# Reading a nanobody's interface with a JAB domain protein

The target, a JAB domain-containing protein from Alphaproteobacteria: MQPLIDLYLEGHTVERCGFIFRDGSIVEIDNVHSEPERGFRMDPKQILEHVDNPDLVGTWHTHPGGDPNLSQEDYAGFLSWPHLEHHIVGELRGTPTVESFVIDNGLVLKK

The starting nanobody: QVQLQESGGGLVQAGGSLRLSCAASGRTEYVFIMGWFRQAPGKEREFVAAINTRSGYTYDADSVKGRFAISRDNAKNTVYLQMNSLKPEDTAVYYCAAGEGFPFGSTNDKDNYWGQGTQVTVSS

This is the structural model for those sequences.
């Protein structure tokens, strides 16, 4: 997941988010959350541009200055899209780290 | 700009069945998730089931797995909750919800559209 690490290292203070595709490419979606330093909400118009693409395989978002662990909001969001893999980019002991999650039988599992 | 109308609630004996409906109208092209929450008196609102309107994938709460099934009629922008083997603890107001984005499941009105609720009462 080096492209997500590279994106994280650009040094933004707001959460960033988007999609990942079968060929490994990523697309950024605008974060339209009212408090983007504390959470993310993908722009619905941009979701619509990609949601029916058969090569769409996952989501990603960043936790600037935070760990890549699930928040309660992340947990609920991931369960609503159970066919996708979900990726969080954050820091473990100051090291940029990607954690990946899958849904199995209604549970969010770290991959 | 999305309106949700629930129907199908009522009184039923334990072991019985009900089917709830929720019809969506308005600007529904951005509604990617629809689902059901419920709230019993004195308890917090809890998630019941959801369906992704594009992929058709569903998710059910553990408390209703095997008894409830969510489904959707794409042509009518309507979701259904088939409730079988009902128990007195299923008694609650059931709310339809629709989400325009990622994530879904927030109880904040800014993030989701909500119906008015329909009462389900299961007698012993």
């Amino acid at each position: 997941m080096q492209p997500l690490i590279d994106l994280y290292l650009e040094g933004h203070t707001v959460e960033r988010c988007g999609f990942i595709f079968r060929d490994g490419s990523i697309v950024e979606i605008d974060n339209v959350h009212s408090e983007p330093e504390r959470g993310f909400r993908m722009d619905p118009k941009q979701i619509l541009e990609h949601v029916d693409n058969p090569d769409l395989v996952g989501t990603w978002h960043t936790h600037p200055g935070g760990d890549p662990n699930l928040s309660q909001e992340d947990y609920a969001g991931f369960l609503s899209w159970p066919h996708l893999e979900h990726h969080i980019v954050g820091e473990l002991r100051g090291t940029p780290t990607v954690e990946s999650f899958v849904i199995d039988n209604g549970l969010v599992l770290k991959k | 700009q999305v309106q949700l109308q629930e129907s199908g609630g009522g009184l039923v004996q334990a072991g019985g069945s009900l089917r709830l409906s929720c019809a969506a109208s308005g600007r529904t092209e951005y509604v990617f998730i629809m689902g059901w929450f419920r709230q019993a008196p004195g308890k917090e609102r809890e998630f019941v089931a959801a369906i992704n309107t594009r992929s058709g994938y569903t998710y059910d709460a553990d408390s209703v797995k095997g008894r409830f099934a969510i489904s959707r009629d794409n042509a009518k922008n309507t979701v259904y909750l088939q409730m079988n083997s009902l128990k007195p603890e299923d008694t609650a107001v059931y709310y339809c919800a629709a989400g325009e984005g990622f994530p879904f499941g927030s109880t904040n009105d800014k993030d989701n559209y909500w119906g008015q609720g329909t009462q389900v009462t299961v007698s012993s």

The site spans helical target residues around P44–L48 and E73–S80, loops including F40–M42 and W81–H83, and strand residues T59 and H86. Numbering is sequential along each chain, without an antibody scheme, and substitutions always belong to the binder. All structures and binding effects here are computed rather than measured.

## 1. I33Q, Y59W, D111Q

Binder I33 rests on target S80 and W81, binder Y59 meets target L79, and binder D111 grazes target R41. This candidate is predicted to enhance affinity and becomes the parent sequence. Binder Q33 keeps only target S80, while the larger W59 covers target L79 and S80. That added coverage may help, though the three changes are not separated here.

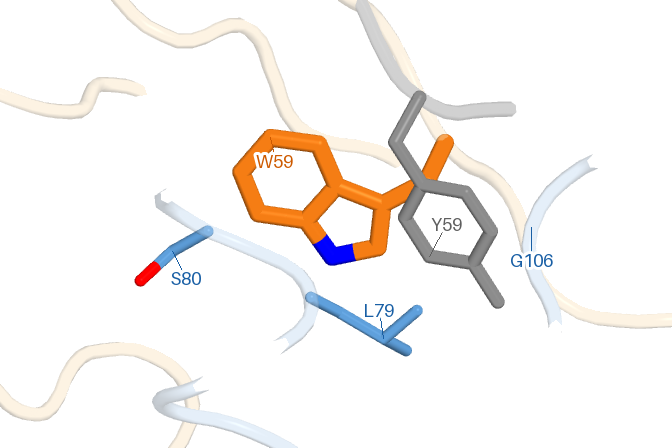
Y59W near target L79 and S80, with the old side chain gray, the new one orange and target residues blue. The close-ups each come from a single predicted structure, whose polar contacts are dashed; the text goes by what most predictions agree on, which may be fewer bonds.

## 2. S55I, F102D

Binder S55 lies near target H83, and binder F102 nestles among target F40, M42, G77, F78 and W81. Predicted affinity trails the parent's. Binder I55 reaches target P82, but D102 abandons the pocket for a salt bridge with target R41, probably a poor exchange for burying a ring.

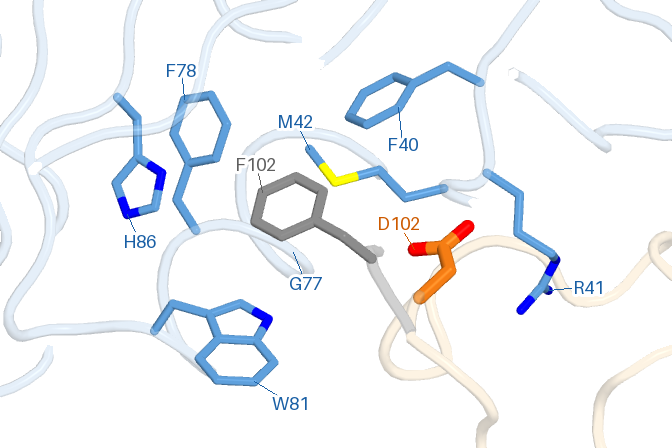
F102D with target F40, R41, M42, F78 and W81.

## 3. P103T

Binder P103 only brushes target F40, R41, E73 and G77. The binder is now expected to bind more readily, and T103 is carried forward. It settles against target A76, while binder F102 gains target T59. Removing proline's constraint may let CDR3 seat better.

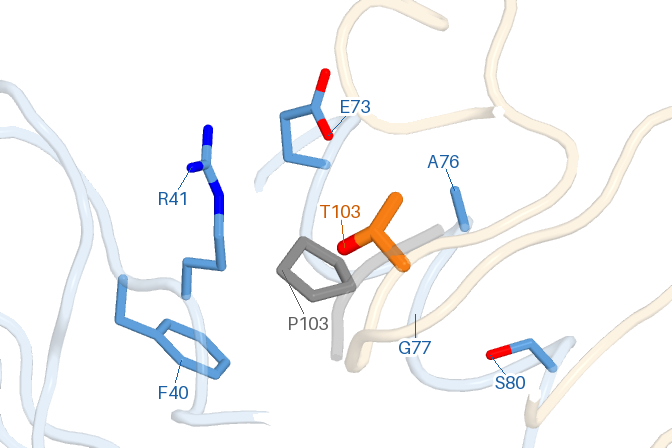
P103T near target E73, A76 and G77.

## 4. F32L, S55N

Binder F32 covers target P44, I47, L48 and W81; binder S55 skims target H83. Modelled binding strength shrinks. Binder N55 makes only glancing contacts, and L32 loses target P44 and L48, suggesting that leucine cannot span this hydrophobic patch.

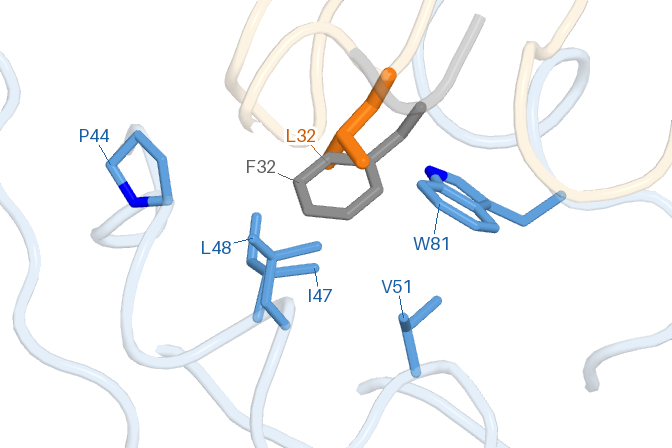
F32L among target P44, I47, L48 and W81.

## 5. Y30D, N52Q

Binder Y30 lies across target P44, K45 and L48, while binder N52 touches target W81 and hydrogen-bonds to the backbone of target S80. This candidate is predicted to underperform the parent by far. Binder D30 scarcely reaches the helix, and the longer Q52 loses the hydrogen bond. Either loss could matter.

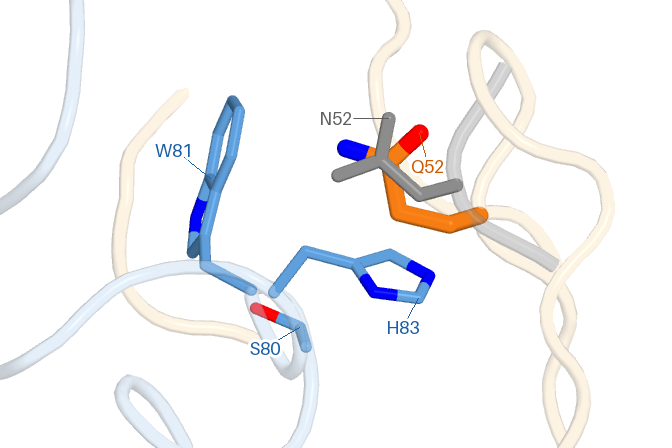
N52Q near target S80, W81 and H83.

## 6. F32I

Binder F32, spanning target P44, I47, L48 and W81, now changes alone. The substitution is computed to lower affinity sharply. Like leucine, isoleucine retains only target I47 and W81, so hydrophobicity without the ring's breadth appears insufficient.

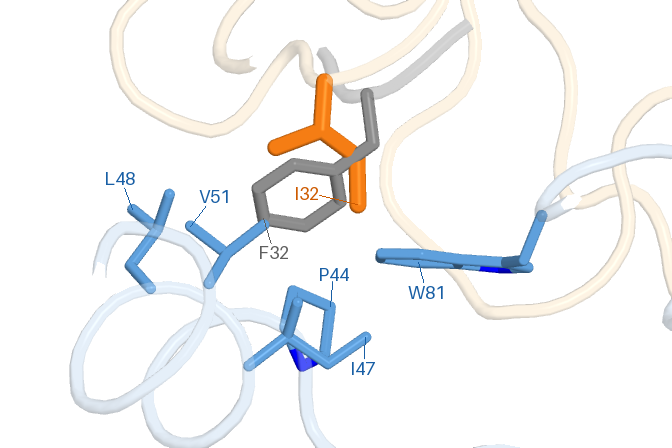
F32I among target P44, I47, L48 and W81.

## 7. Q33V

Binder Q33 sits against target S80. The affinity predicted with valine falls below the parent's. Binder V33 still touches that serine, although binder Y57 loses target H83. Glutamine may suit a hydroxyl neighbour better, but the contacts offer little explanation.

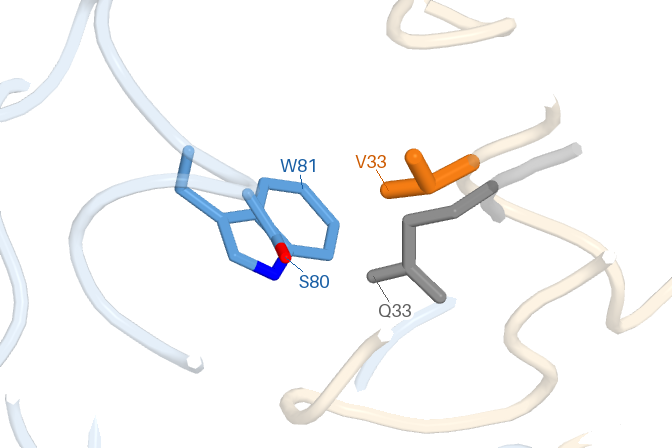
Q33V near target S80 and W81.

## 8. T103G, G105I, Q111D

Binder T103 presses on target A76, which binder G105 grazes, and binder Q111 leans on target R41. The binder is expected to bind less readily. Binder G103 gives up target A76 and I105 finds no stable partner. These losses may outweigh the new salt bridge from binder D111 to target R41.

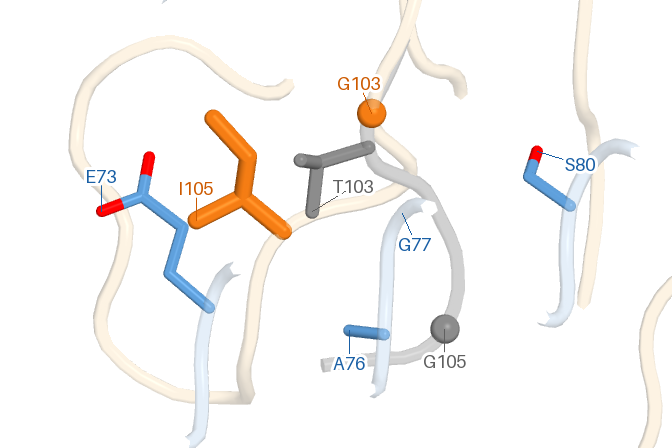
T103G and G105I near target E73, A76, G77 and S80.

## 9. Q33D, W59Y

Binder Q33 and W59 both contact target S80, with the tryptophan also covering target L79. Predicted binding strength drops steeply. Both new side chains hydrogen-bond to target S80, but binder Y57 loses target H83 and binder F102 loses its backbone bond to target W81. The local gains may come at the cost of the wider fit.

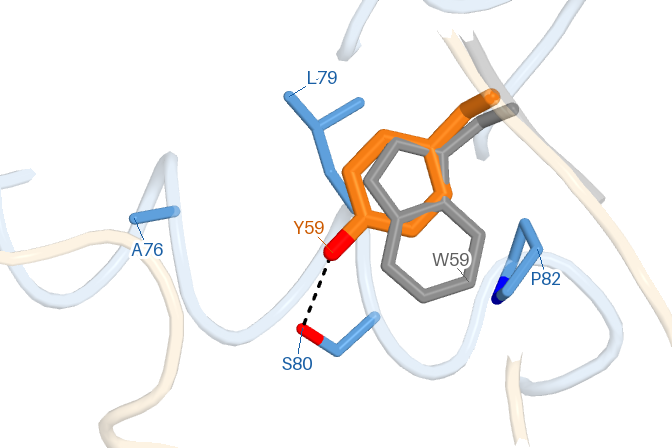
W59Y near target L79, S80 and P82.

## 10. F104W

Binder F104 lightly touches target A76 and S80. With tryptophan, the binder is modelled to underperform the parent. The larger ring adds only a faint contact with target G77, which leaves the decline unexplained.

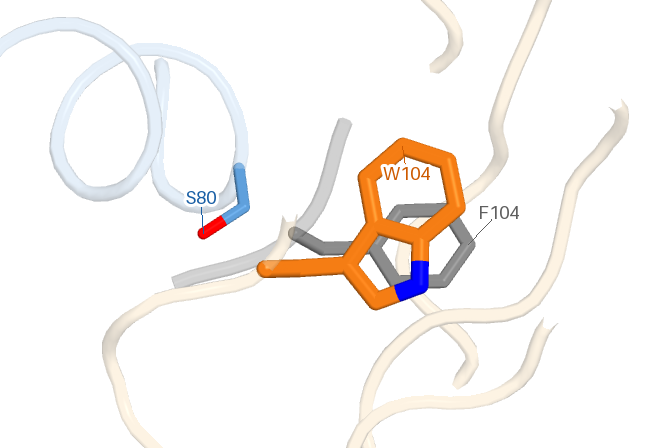
F104W beside target S80.

## 11. S55G, F102Y

Binder S55 skims target H83, while binder F102 fills the pocket of target F40, M42, T59, G77, F78, W81 and H86. The pair is predicted to enhance affinity, and both substitutions enter the parent sequence. Binder G55 has no lasting contact; Y102 keeps the packing and adds a hydrogen bond to target H86. The hydroxyl is a plausible cause, though glycine may contribute.

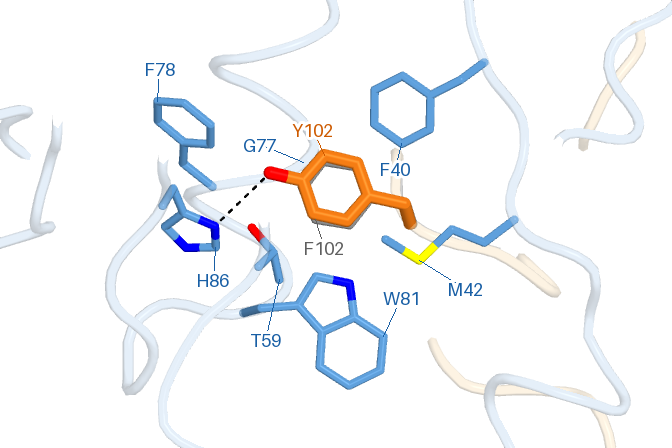
F102Y among target F40, M42, T59, F78, W81 and H86.

## 12. Y57N, F104L

Binder Y57 rests on target P82 and H83, and binder F104 brushes target A76 and S80. Computed affinity lags far behind the parent's. Binder N57 keeps only target P82, L104 has no steady partner, and binder Y102 and T103 also shed contacts. One or both rings may help position their neighbours.

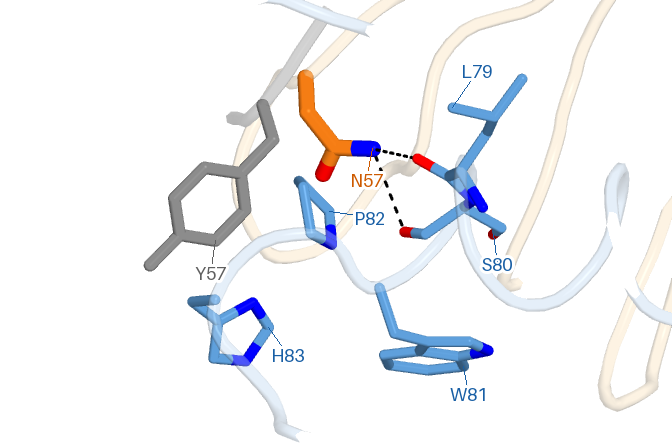
Y57N near target W81, P82 and H83.

## 13. F32V, Y102I

Binder F32 covers the patch around target I47, and binder Y102 reaches through the pocket to target H86. The binder is expected to bind far less readily. No reliable pose emerges, plausibly because small branched side chains underfill both sites.

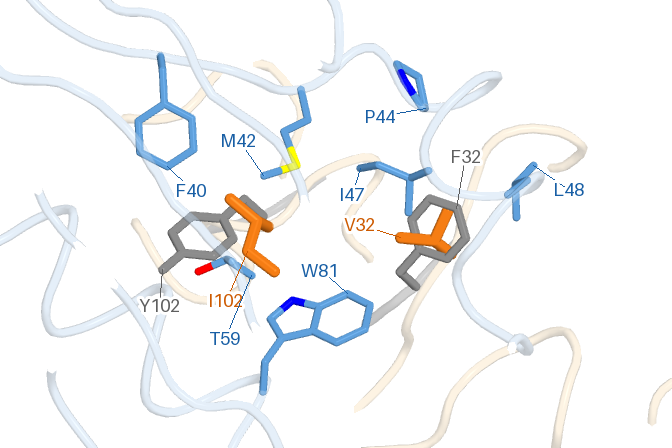
Y102I and F32V with target F40, M42, P44, I47, L48 and W81.

## 14. Y102H, T103L, F104H

Binder Y102 occupies the pocket, T103 touches target A76 and now hydrogen-bonds to the backbone of target E73, and binder F104 grazes target A76 and S80. Modelled binding strength shrinks greatly. Binder H102 retains only target G77, L103 loses steady contact, and H104 remains marginal. A smaller polar ring and a missing hydroxyl may together loosen CDR3.

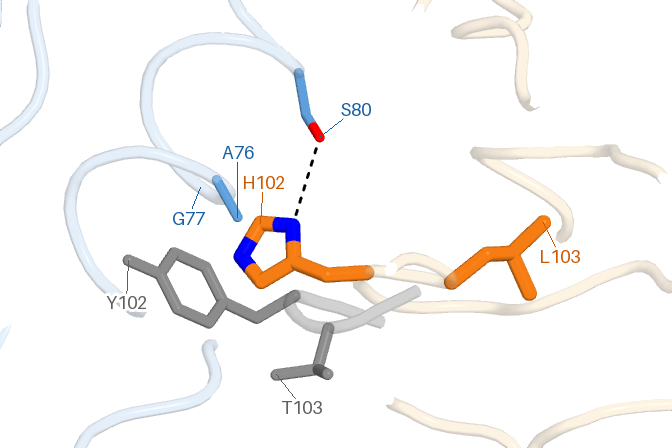
Y102H and T103L near target A76, G77 and S80, with the old binder laid onto the new pose.

## 15. Y30D

Binder Y30, lying on target P44, K45 and L48, now changes alone. The candidate is predicted to fall far short of the parent, and its pose is uncertain. This substitution suffices for a large loss, probably because a short carboxylate cannot cover the helix's nonpolar surface.

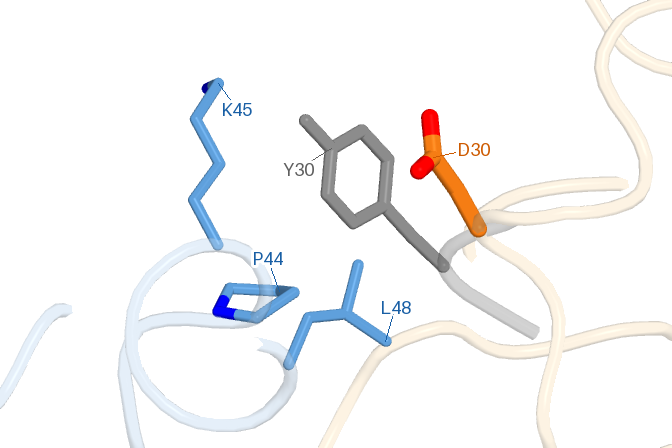
Y30D near target P44, K45 and L48.

## 16. E29I, Y57Q

Binder E29 grazes target L48, while binder Y57 covers target P82 and H83. The pair is computed to lower affinity greatly, leaving no dependable pose. Losing the tyrosine ring is a reasonable suspect, as with Y57N, but neither substitution is isolated.

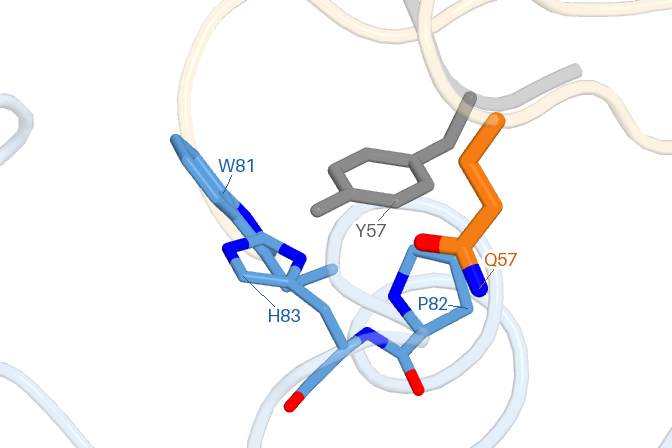
Y57Q near target W81, P82 and H83, with the variant laid onto the earlier design's pose.

## 17. Y30I, F32Y

Binder Y30 and F32 share the target helix at P44 and L48. Expected affinity trails the parent's by a wide margin, and no pose can be trusted. Isoleucine may cover too little, or the added hydroxyl may suit the hydrophobic patch poorly.

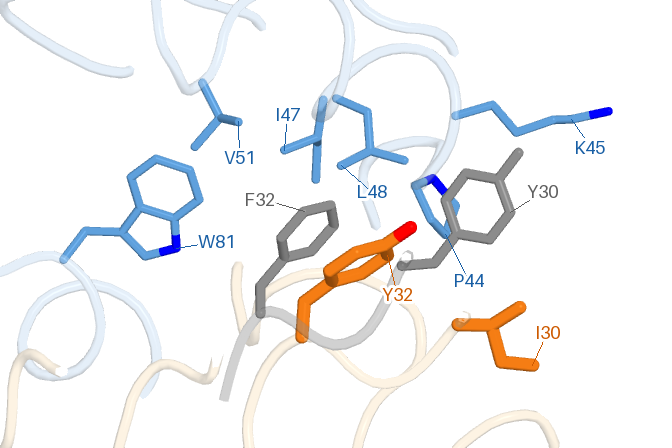
F32Y and Y30I near target P44, K45, I47, L48 and W81.

## 18. W59Y

Binder W59 covers target L79 and S80. With tyrosine restored, the binder is predicted to bind less readily. Both contacts persist, but binder T103 loses target A76. This isolated reversal supports tryptophan, whose broader ring may steady the surrounding fit.

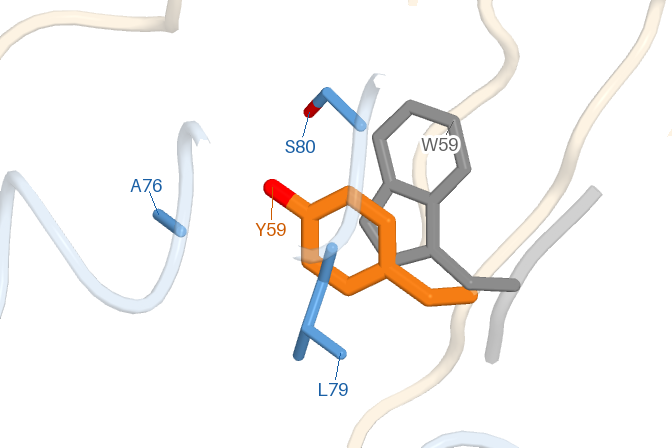
W59Y near target A76, L79 and S80.

## 19. F32I, Y102R

Binder F32 and Y102 both touch target W81, from the helical patch and the pocket respectively. Predicted binding strength falls sharply, with no credible pose. F32I is already costly alone, so arginine's share is unknown, although its charge seems ill suited to a largely nonpolar pocket.

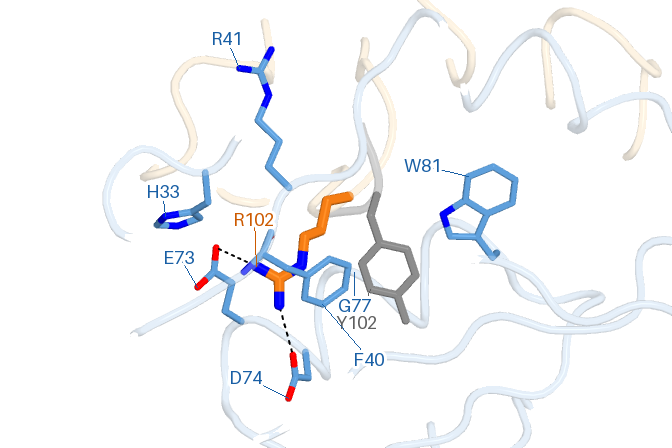
Y102R near target F40, R41, E73, D74 and W81.

## What the predictions favor

The best design is candidate 11, carrying I33Q, S55G, Y59W, F102Y, P103T and D111Q. It has a confidently modelled interface and is predicted to bind far better than the starting nanobody.

Its sequence: QVQLQESGGGLVQAGGSLRLSCAASGRTEYVFQMGWFRQAPGKEREFVAAINTRGGYTWDADSVKGRFAISRDNAKNTVYLQMNSLKPEDTAVYYCAAGEGYTFGSTNDKQNYWGQGTQVTVSS

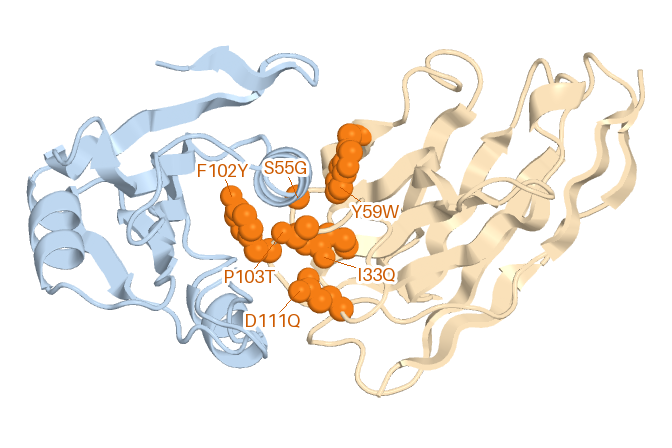
The final complex, with the target pale blue, the binder pale orange and side chains that differ from the start as orange spheres.

The predictions favor broad aromatic side chains at the main contacts. Binder Y102 fills the pocket and bonds to target H86, binder Y30 and F32 cover the target's P44–L48 helix, binder Y57 lies on target P82 and H83, and binder W59 covers target L79 and S80. Phenylalanine also remains preferred at binder position 104, despite its light contact.

Around these rings, the best model uses neutral hydrogen-bonding groups: binder Q33 and N52 at target S80, and binder T103 and S106 at target E73. Binder R54 keeps its salt bridge to target D52, though that position is never varied.

The predictions argue against shrinking the rings, especially at binder positions 30 and 32, and against placing charge at position 102. An extra salt bridge to target R41, or another hydrogen bond, does not appear worth losing the fit elsewhere.